The target is the ribonuclease P protein component from Actinomycetota.

Target sequence: MLGSESRLRRAGEFRDTMRQGVRAGRSCLVMHARKTELPPSRAGFIVSKAVGKAVVRNRVKRQLRHLAAAALPATPFPVDLVVRALPEASSGDLRTEFETALTACLNRLAA

Starting nanobody, numbered sequentially along the chain: QVQLVESGGGLVQPGGSLRLSCAASGFTISDYFISWVRQAPGEGFEWVSSINMKGKTEDGDSAKGRFTTSRDDAKNTLYLQMSNLQPEDTGVYYCATVPASPNAKGGLSWGQGTQVTVSS

This is the structural model for those sequences.
Amino acid sequence: MLGSESRLRRAGEFRDTMRQGVRAGRSCLVMHARKTELPPSRAGFIVSKAVGKAVVRNRVKRQLRHLAAAALPATPFPVDLVVRALPEASSGDLRTEFETALTACLNRLAA
Amino acid sequence: QVQLVESGGGLVQPGGSLRLSCAASGFTISDYFISWVRQAPGEGFEWVSSINMKGKTEDGDSAKGRFTTSRDDAKNTLYLQMSNLQPEDTGVYYCATVPASPNAKGGLSWGQGTQVTVSS
């Protein structure tokens, strides 16, 4: 489970990540990533009503938090991630799309 | 089959040194971002250090000045040289990989971990 120190909480942090970071879009999610100065890496999630009813949104959010919990400690430098679920997230391959989006973001941040 | 196996952990006195290894099989280690991550008893995961495809390292706060990460491409192995170990360094140490290119096989992978215990 994603601990509190690894969560983005403030609207400004979400905004900074989305406006200043790199972006990778997939069929069921969009990932934004920004390199930061200090660990730990952190993640925030946007799961709107476009994804589905509350049960579906909660399931998608839990799946993304699980994926982030495994990924954030392993990133090669500190990052803030914002992961926005698209309507296809309710039925899509979240693991593959999360991992390939992360790879794309990290490569651009490392360049 | 992608596999990461950590070794080299053990019991050491405060101030002591250990060298951890992470042997990779089923993929070429230089195609990945690779990190050392640790977990103290009852705590979450803490990023320790990473090495990129070109051999450049990044260190977390716990590693700076005390730990050195290196890679031996011929042996497909990652190392963590730890010195001046203290009780707060006690935990399970893992290596973990993130693909660095779309051609890298597999996704995010973690090893099983190796126990490091620093106690007098």

All structures and binding effects described here were predicted computationally, and none was measured.

## Trial 1

F33->V + L108->Y ranked far worse than the starting design. The binder's F33, in CDR1, had rested against target P76, L106 and A110, while L108, in CDR3, had covered target A70 and A71. Valine offers less nonpolar surface, and tyrosine may have crowded the alanines. However, the variant could not be placed reliably on the target, so neither explanation could be checked.

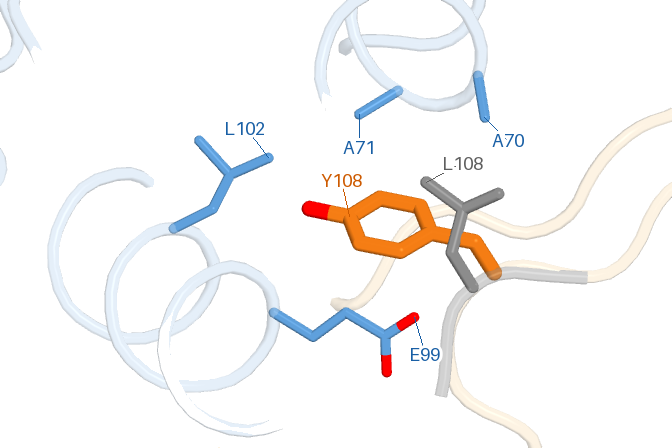
L108->Y beside target A70, A71, E99 and L102, with the old side chain gray, the new one orange and target residues blue. Each close-up shows one of several predicted models, with close polar atoms joined by dashes; the text counts only contacts that most of the models share.

## Trial 2

S35->L + V98->F brought a large predicted loss. Both binder residues had touched target A74, with S35 in CDR1 also hydrogen bonding to its backbone. Leucine has no hydroxyl for that bond, and two bulkier side chains may have overfilled the space around one small alanine. No dependable binding geometry emerged.

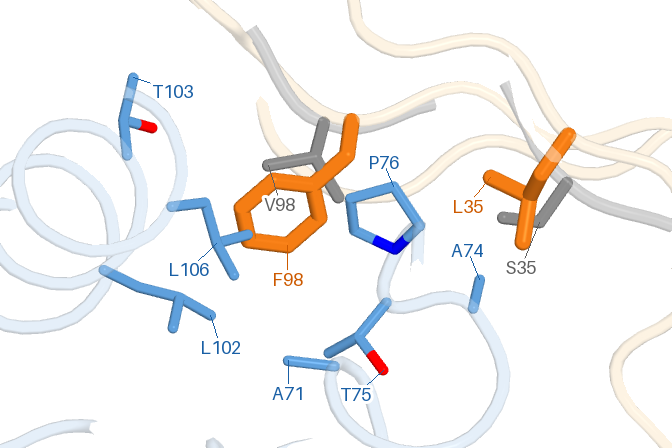
V98->F and S35->L near target A74, T75, P76 and L106.

## Trial 3

With V98->T + P99->H, the modelled interaction got much weaker. In CDR3, V98 had given target A74 a nonpolar partner, and the backbone of P99 had hydrogen bonded to target T103. Threonine kept valine's shape but added polarity, while losing proline may have loosened the loop. The variant's position on the target remained uncertain.

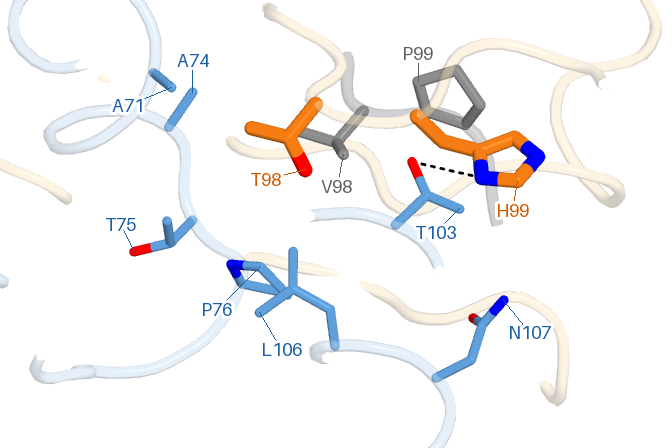
V98->T and P99->H near target A74, T103, L106 and N107.

## Trial 4

I34->V + E58->Y was predicted to diminish binding sharply. The binder's E58, in CDR2, had formed a salt bridge with target K35 and touched F77. Tyrosine lay against target P76 and F77 but gave up the charge pair, plausibly a poor exchange. Binder position 34 had no lasting target contact with either side chain, so any effect there was probably indirect.

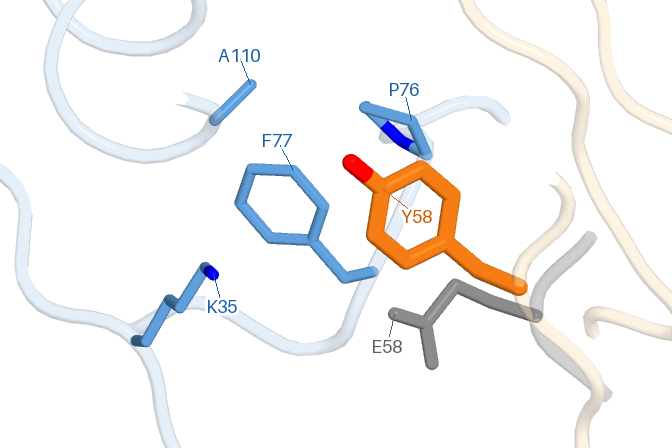
E58->Y among target K35, P76, F77 and A110.

## Trial 5

The CDR3 mutations V98->L + P99->E + A100->L + S101->R ranked far below the starting design. This stretch had contacted target A74 through V98 and made backbone hydrogen bonds from P99 and A100 to target T103 and N107, which S101 only grazed. Extra bulk and two new charges may have disturbed the loop's fit along that helix. The model found no reliable placement, and no single mutation could be blamed.

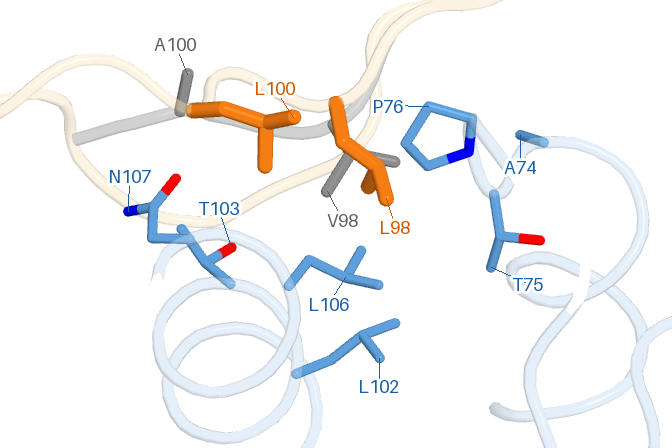
V98->L and A100->L near target A74, T103, L106 and N107.

## Trial 6

F33->M + E58->Q + A100->R + S101->Q was predicted to bind much worse. The set removed the ring facing target P76, L106 and A110, along with the charge paired with target K35. It also put longer side chains where CDR3 met target T103 and N107. Any of these could have mattered, and the complex was too uncertain to show new contacts.

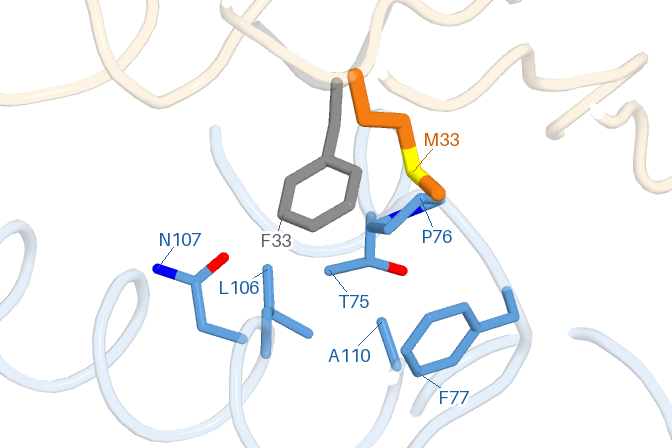
F33->M, with the variant overlaid on the earlier design's pose, near target P76, L106 and A110.

## Trial 7

E58->Y + P102->V gave a predicted loss. Tyrosine again exchanged the salt bridge to target K35 for contact with P76 and F77. The new valine in CDR3 brushed target T100 and T103, where proline had made no lasting contact. Elsewhere, binder V98 reached target L102, and binder W47 lost target P39. Two losses sharing Y58 cast suspicion on it, although it was never tested alone. The starting design remained the current lead.

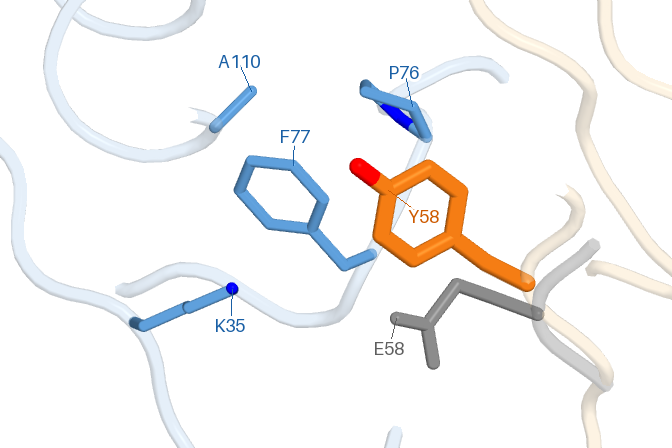
E58->Y beside target K35, P76 and F77.

## Trial 8

S50->V + S101->D made the modelled interaction far weaker. The binder's S50, in CDR2, had sat against target P76, where a branched, nonpolar valine may have fitted poorly. Aspartate placed a charge at the edge of the CDR3 contact with target T103 and N107. Without a trustworthy model of the complex, the cause stayed open.

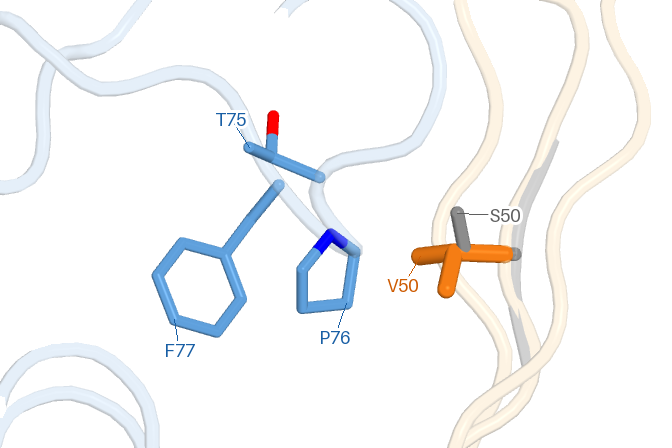
S50->V, with the variant superimposed on the earlier design's pose, near target T75, P76 and F77.

## Trial 9

N52->F + P102->V was predicted to boost binding. The binder's N52, in CDR2, had made no persistent target contact, whereas phenylalanine reached target P76, F77 and A110, a nonpolar patch well suited to an aromatic ring. V102 made no lasting contact, and binder L108 gained one with target E99. Because P102->V had also appeared in a losing pair, F52 was the likelier source of the gain. Both mutations were carried into the current lead.

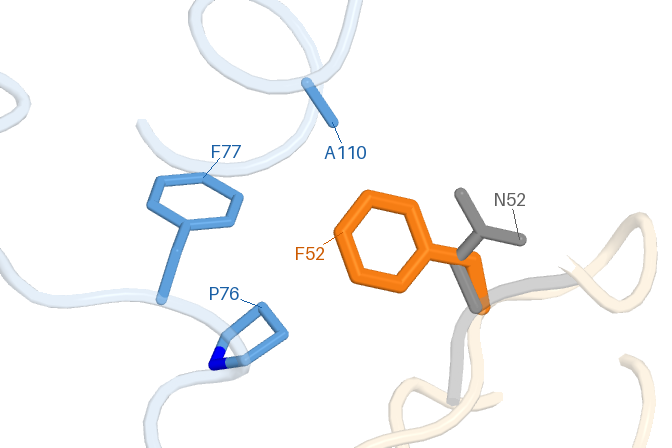
N52->F against target P76, F77 and A110.

## Trial 10

I29->L + Y32->H ranked better than the current lead, and both mutations were kept. Neither CDR1 position held a target contact before or after. Other binder residues gained contacts instead: F33 reached target N107, S50 hydrogen bonded to the backbone of target P76, and A96 met target A74. The mutations may have subtly reseated the binding face, but their own contacts did not explain the result.

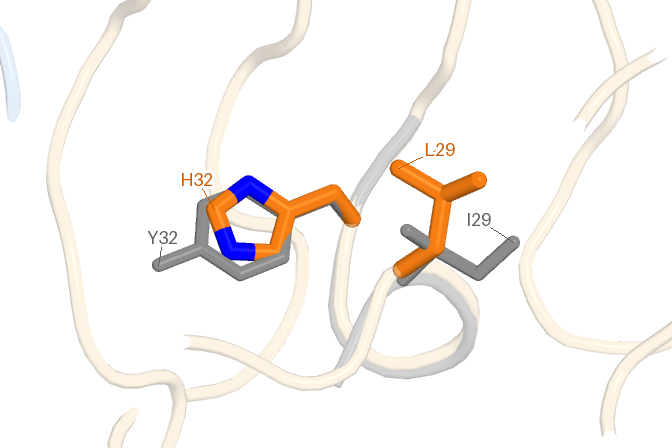
I29->L and Y32->H, with no target residue close enough to be drawn.

## Trial 11

F33->R + S50->D produced a large predicted loss against the current lead. Both binder residues had touched target P76, with F33 also spanning L106, N107 and A110, and S50 bonding to the proline's backbone. Burying charges against this largely nonpolar surface would probably be costly, though the variant yielded no convincing bound arrangement to inspect.

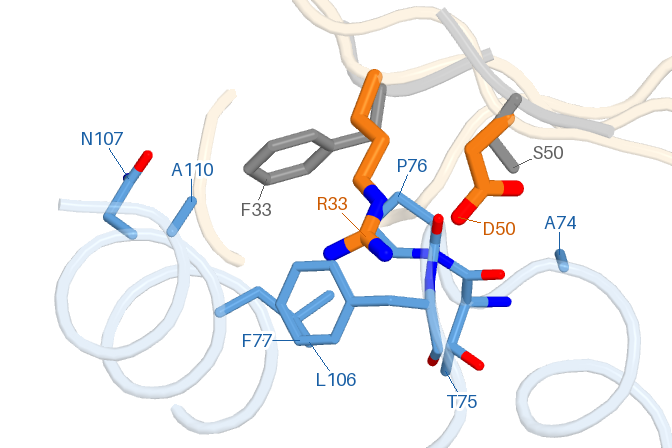
F33->R and S50->D, with the variant overlaid on the earlier design's pose, near target P76, F77, L106 and A110.

## Trial 12

F33->L + S101->I was predicted to bind far worse. Leucine retained target P76 but lost L106, N107 and A110, suggesting that nonpolar character could not replace the ring's reach. Isoleucine merely grazed target T103, where serine had also skimmed N107.

Binder W47 also lost target P39 and P78, and binder S50 lost its hydrogen bond to P76. New contacts from binder V37 to target A74 and from the binder's L108 backbone to target R95 apparently did not compensate.

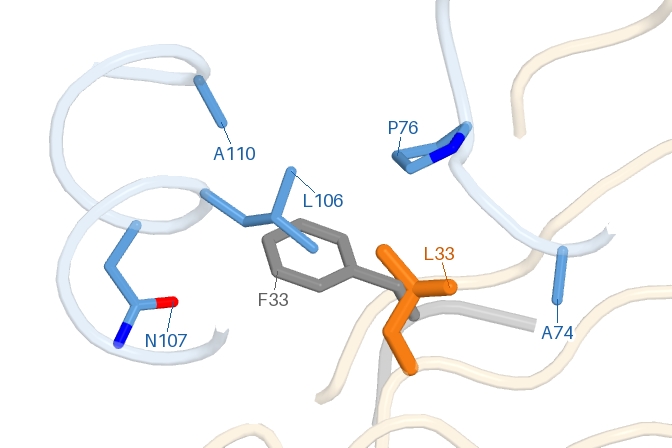
F33->L near target P76, L106, N107 and A110.

## Trial 13

For F33->L + S50->G + S101->L + L108->P, the modelled interaction became much weaker. The ring at binder position 33 was again removed, and glycine deleted the side chain facing target P76. L101 added bulk near target T103 and N107. The binder's L108 had touched target A70, A71 and E99 and made a backbone hydrogen bond to E99, which proline, lacking an amide hydrogen, might not sustain. The variant's placement was too doubtful to separate these effects.

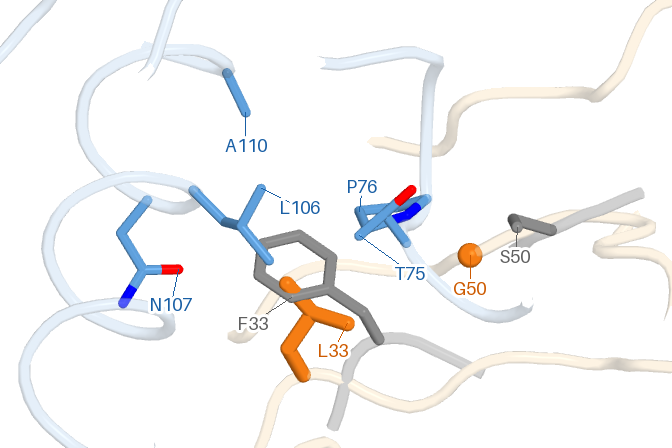
F33->L and S50->G near target T75, P76, L106 and A110.

## Trial 14

I34->A + E58->Q + V98->I + K105->P delivered a predicted gain, and all four mutations entered the current lead. Binder V98 had contacted target A74, L102 and L106. Isoleucine, slightly larger but still branched next to the backbone, contacted A74, T75 and L106. Binder E58 by then only brushed target K35 and P76, so there was no steady salt bridge to sacrifice, and glutamine settled against target F77.

Binder positions 34 and 105 stayed without lasting target contacts, though proline may have stiffened CDR3. The three contacts gained in trial 10 disappeared, suggesting they were dispensable. No one mutation could be credited.

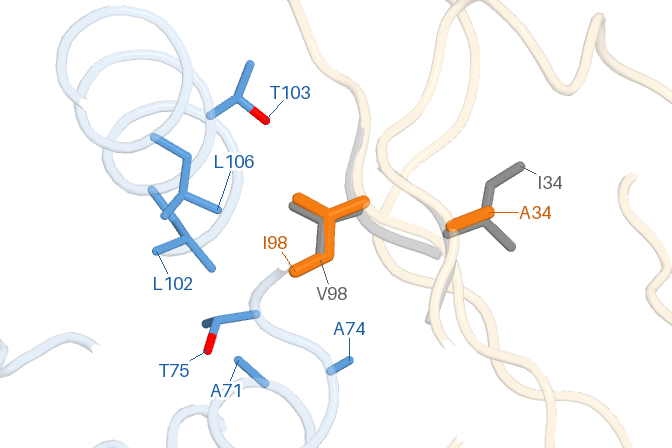
V98->I and I34->A, shown with target A74, T75, L102 and L106.

## Trial 15

F33->Y + G107->N left predicted binding essentially unchanged and was not carried forward. Tyrosine kept target P76 and L106, lost A110 and added a hydrogen bond to target N107. Preserving the ring probably preserved most of the fit. At binder position 107 in CDR3, asparagine grazed target E99 just as glycine had.

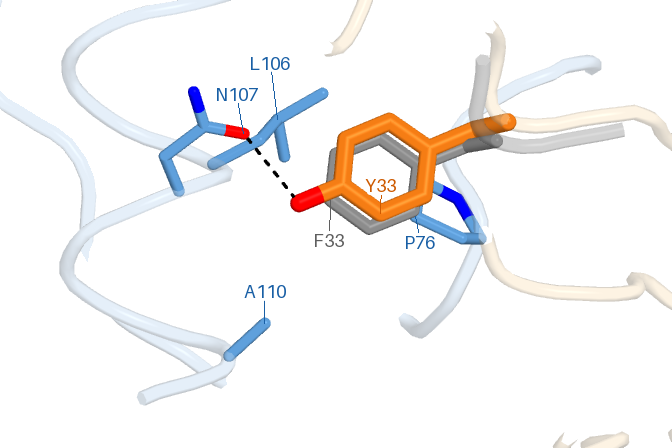
F33->Y beside target P76, L106, N107 and A110.

## Trial 16

F33->I + I98->S ranked far worse than the current lead. The binder's F33 had covered target P76, L106 and A110, and I98 had covered A74, T75 and L106. Shrinking both, and making one polar, probably left the surface around L106 poorly filled. The prediction did not settle on a credible complex.

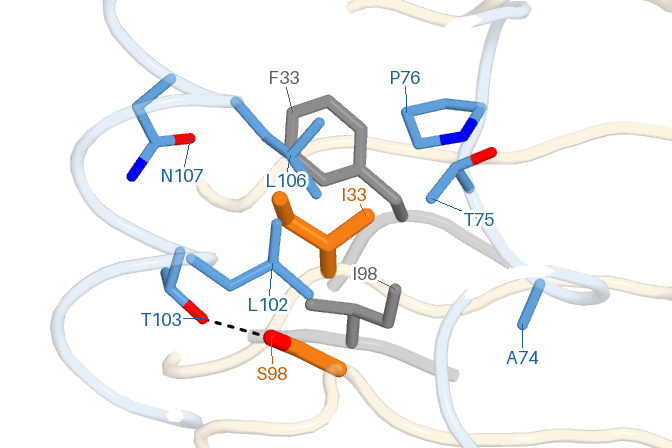
I98->S and F33->I near target A74, T75, P76 and L106.

## What the predictions favor

The best design came from trial 14. It ranked far better than the start, had a confidently predicted interface, and carried I29->L + Y32->H + I34->A + N52->F + E58->Q + V98->I + P102->V + K105->P.

Final sequence: QVQLVESGGGLVQPGGSLRLSCAASGFTLSDHFASWVRQAPGEGFEWVSSIFMKGKTQDGDSAKGRFTTSRDDAKNTLYLQMSNLQPEDTGVYYCATIPASVNAPGGLSWGQGTQVTVSS

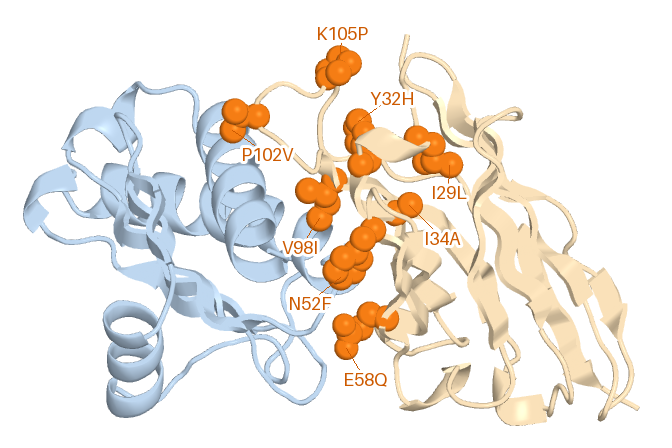
The whole final complex, with the target pale blue, the binder pale orange and side chains that differ from the start as orange spheres.

The predictions favored nonpolar coverage of the target's A70 to P78 stretch and of L106 and A110 on the neighboring helix. That meant an aromatic ring at binder position 33, either phenylalanine or tyrosine, and F52 against target P76, F77 and A110. Position 98 suited valine or isoleucine beside target A74. Small serines at binder positions 35 and 50 fitted against target A74 and P76, while Q58 was accommodated beside F77.

In CDR3, the favored designs kept P99 and A100, with their backbone hydrogen bonds to target T103 and N107, and L108 against target A70, A71 and E99. The binder's framework, never mutated, supplied further contacts: V37 and F45 met target P73, W47 covered P39 and P76 to P78, and W110 met A70 and P73. The two tryptophans also hydrogen bonded to the target backbone, at T75 and A70 respectively.

The predictions argued against nonaromatic residues at binder position 33, charges facing target P76, polar or bulkier replacements for valine or isoleucine at 98, and tyrosine at 58. Every variant that replaced binder S35, S50, P99, A100, S101 or L108 also ranked far worse. Because mutations always came in groups, these cautions apply most firmly to the combinations tried.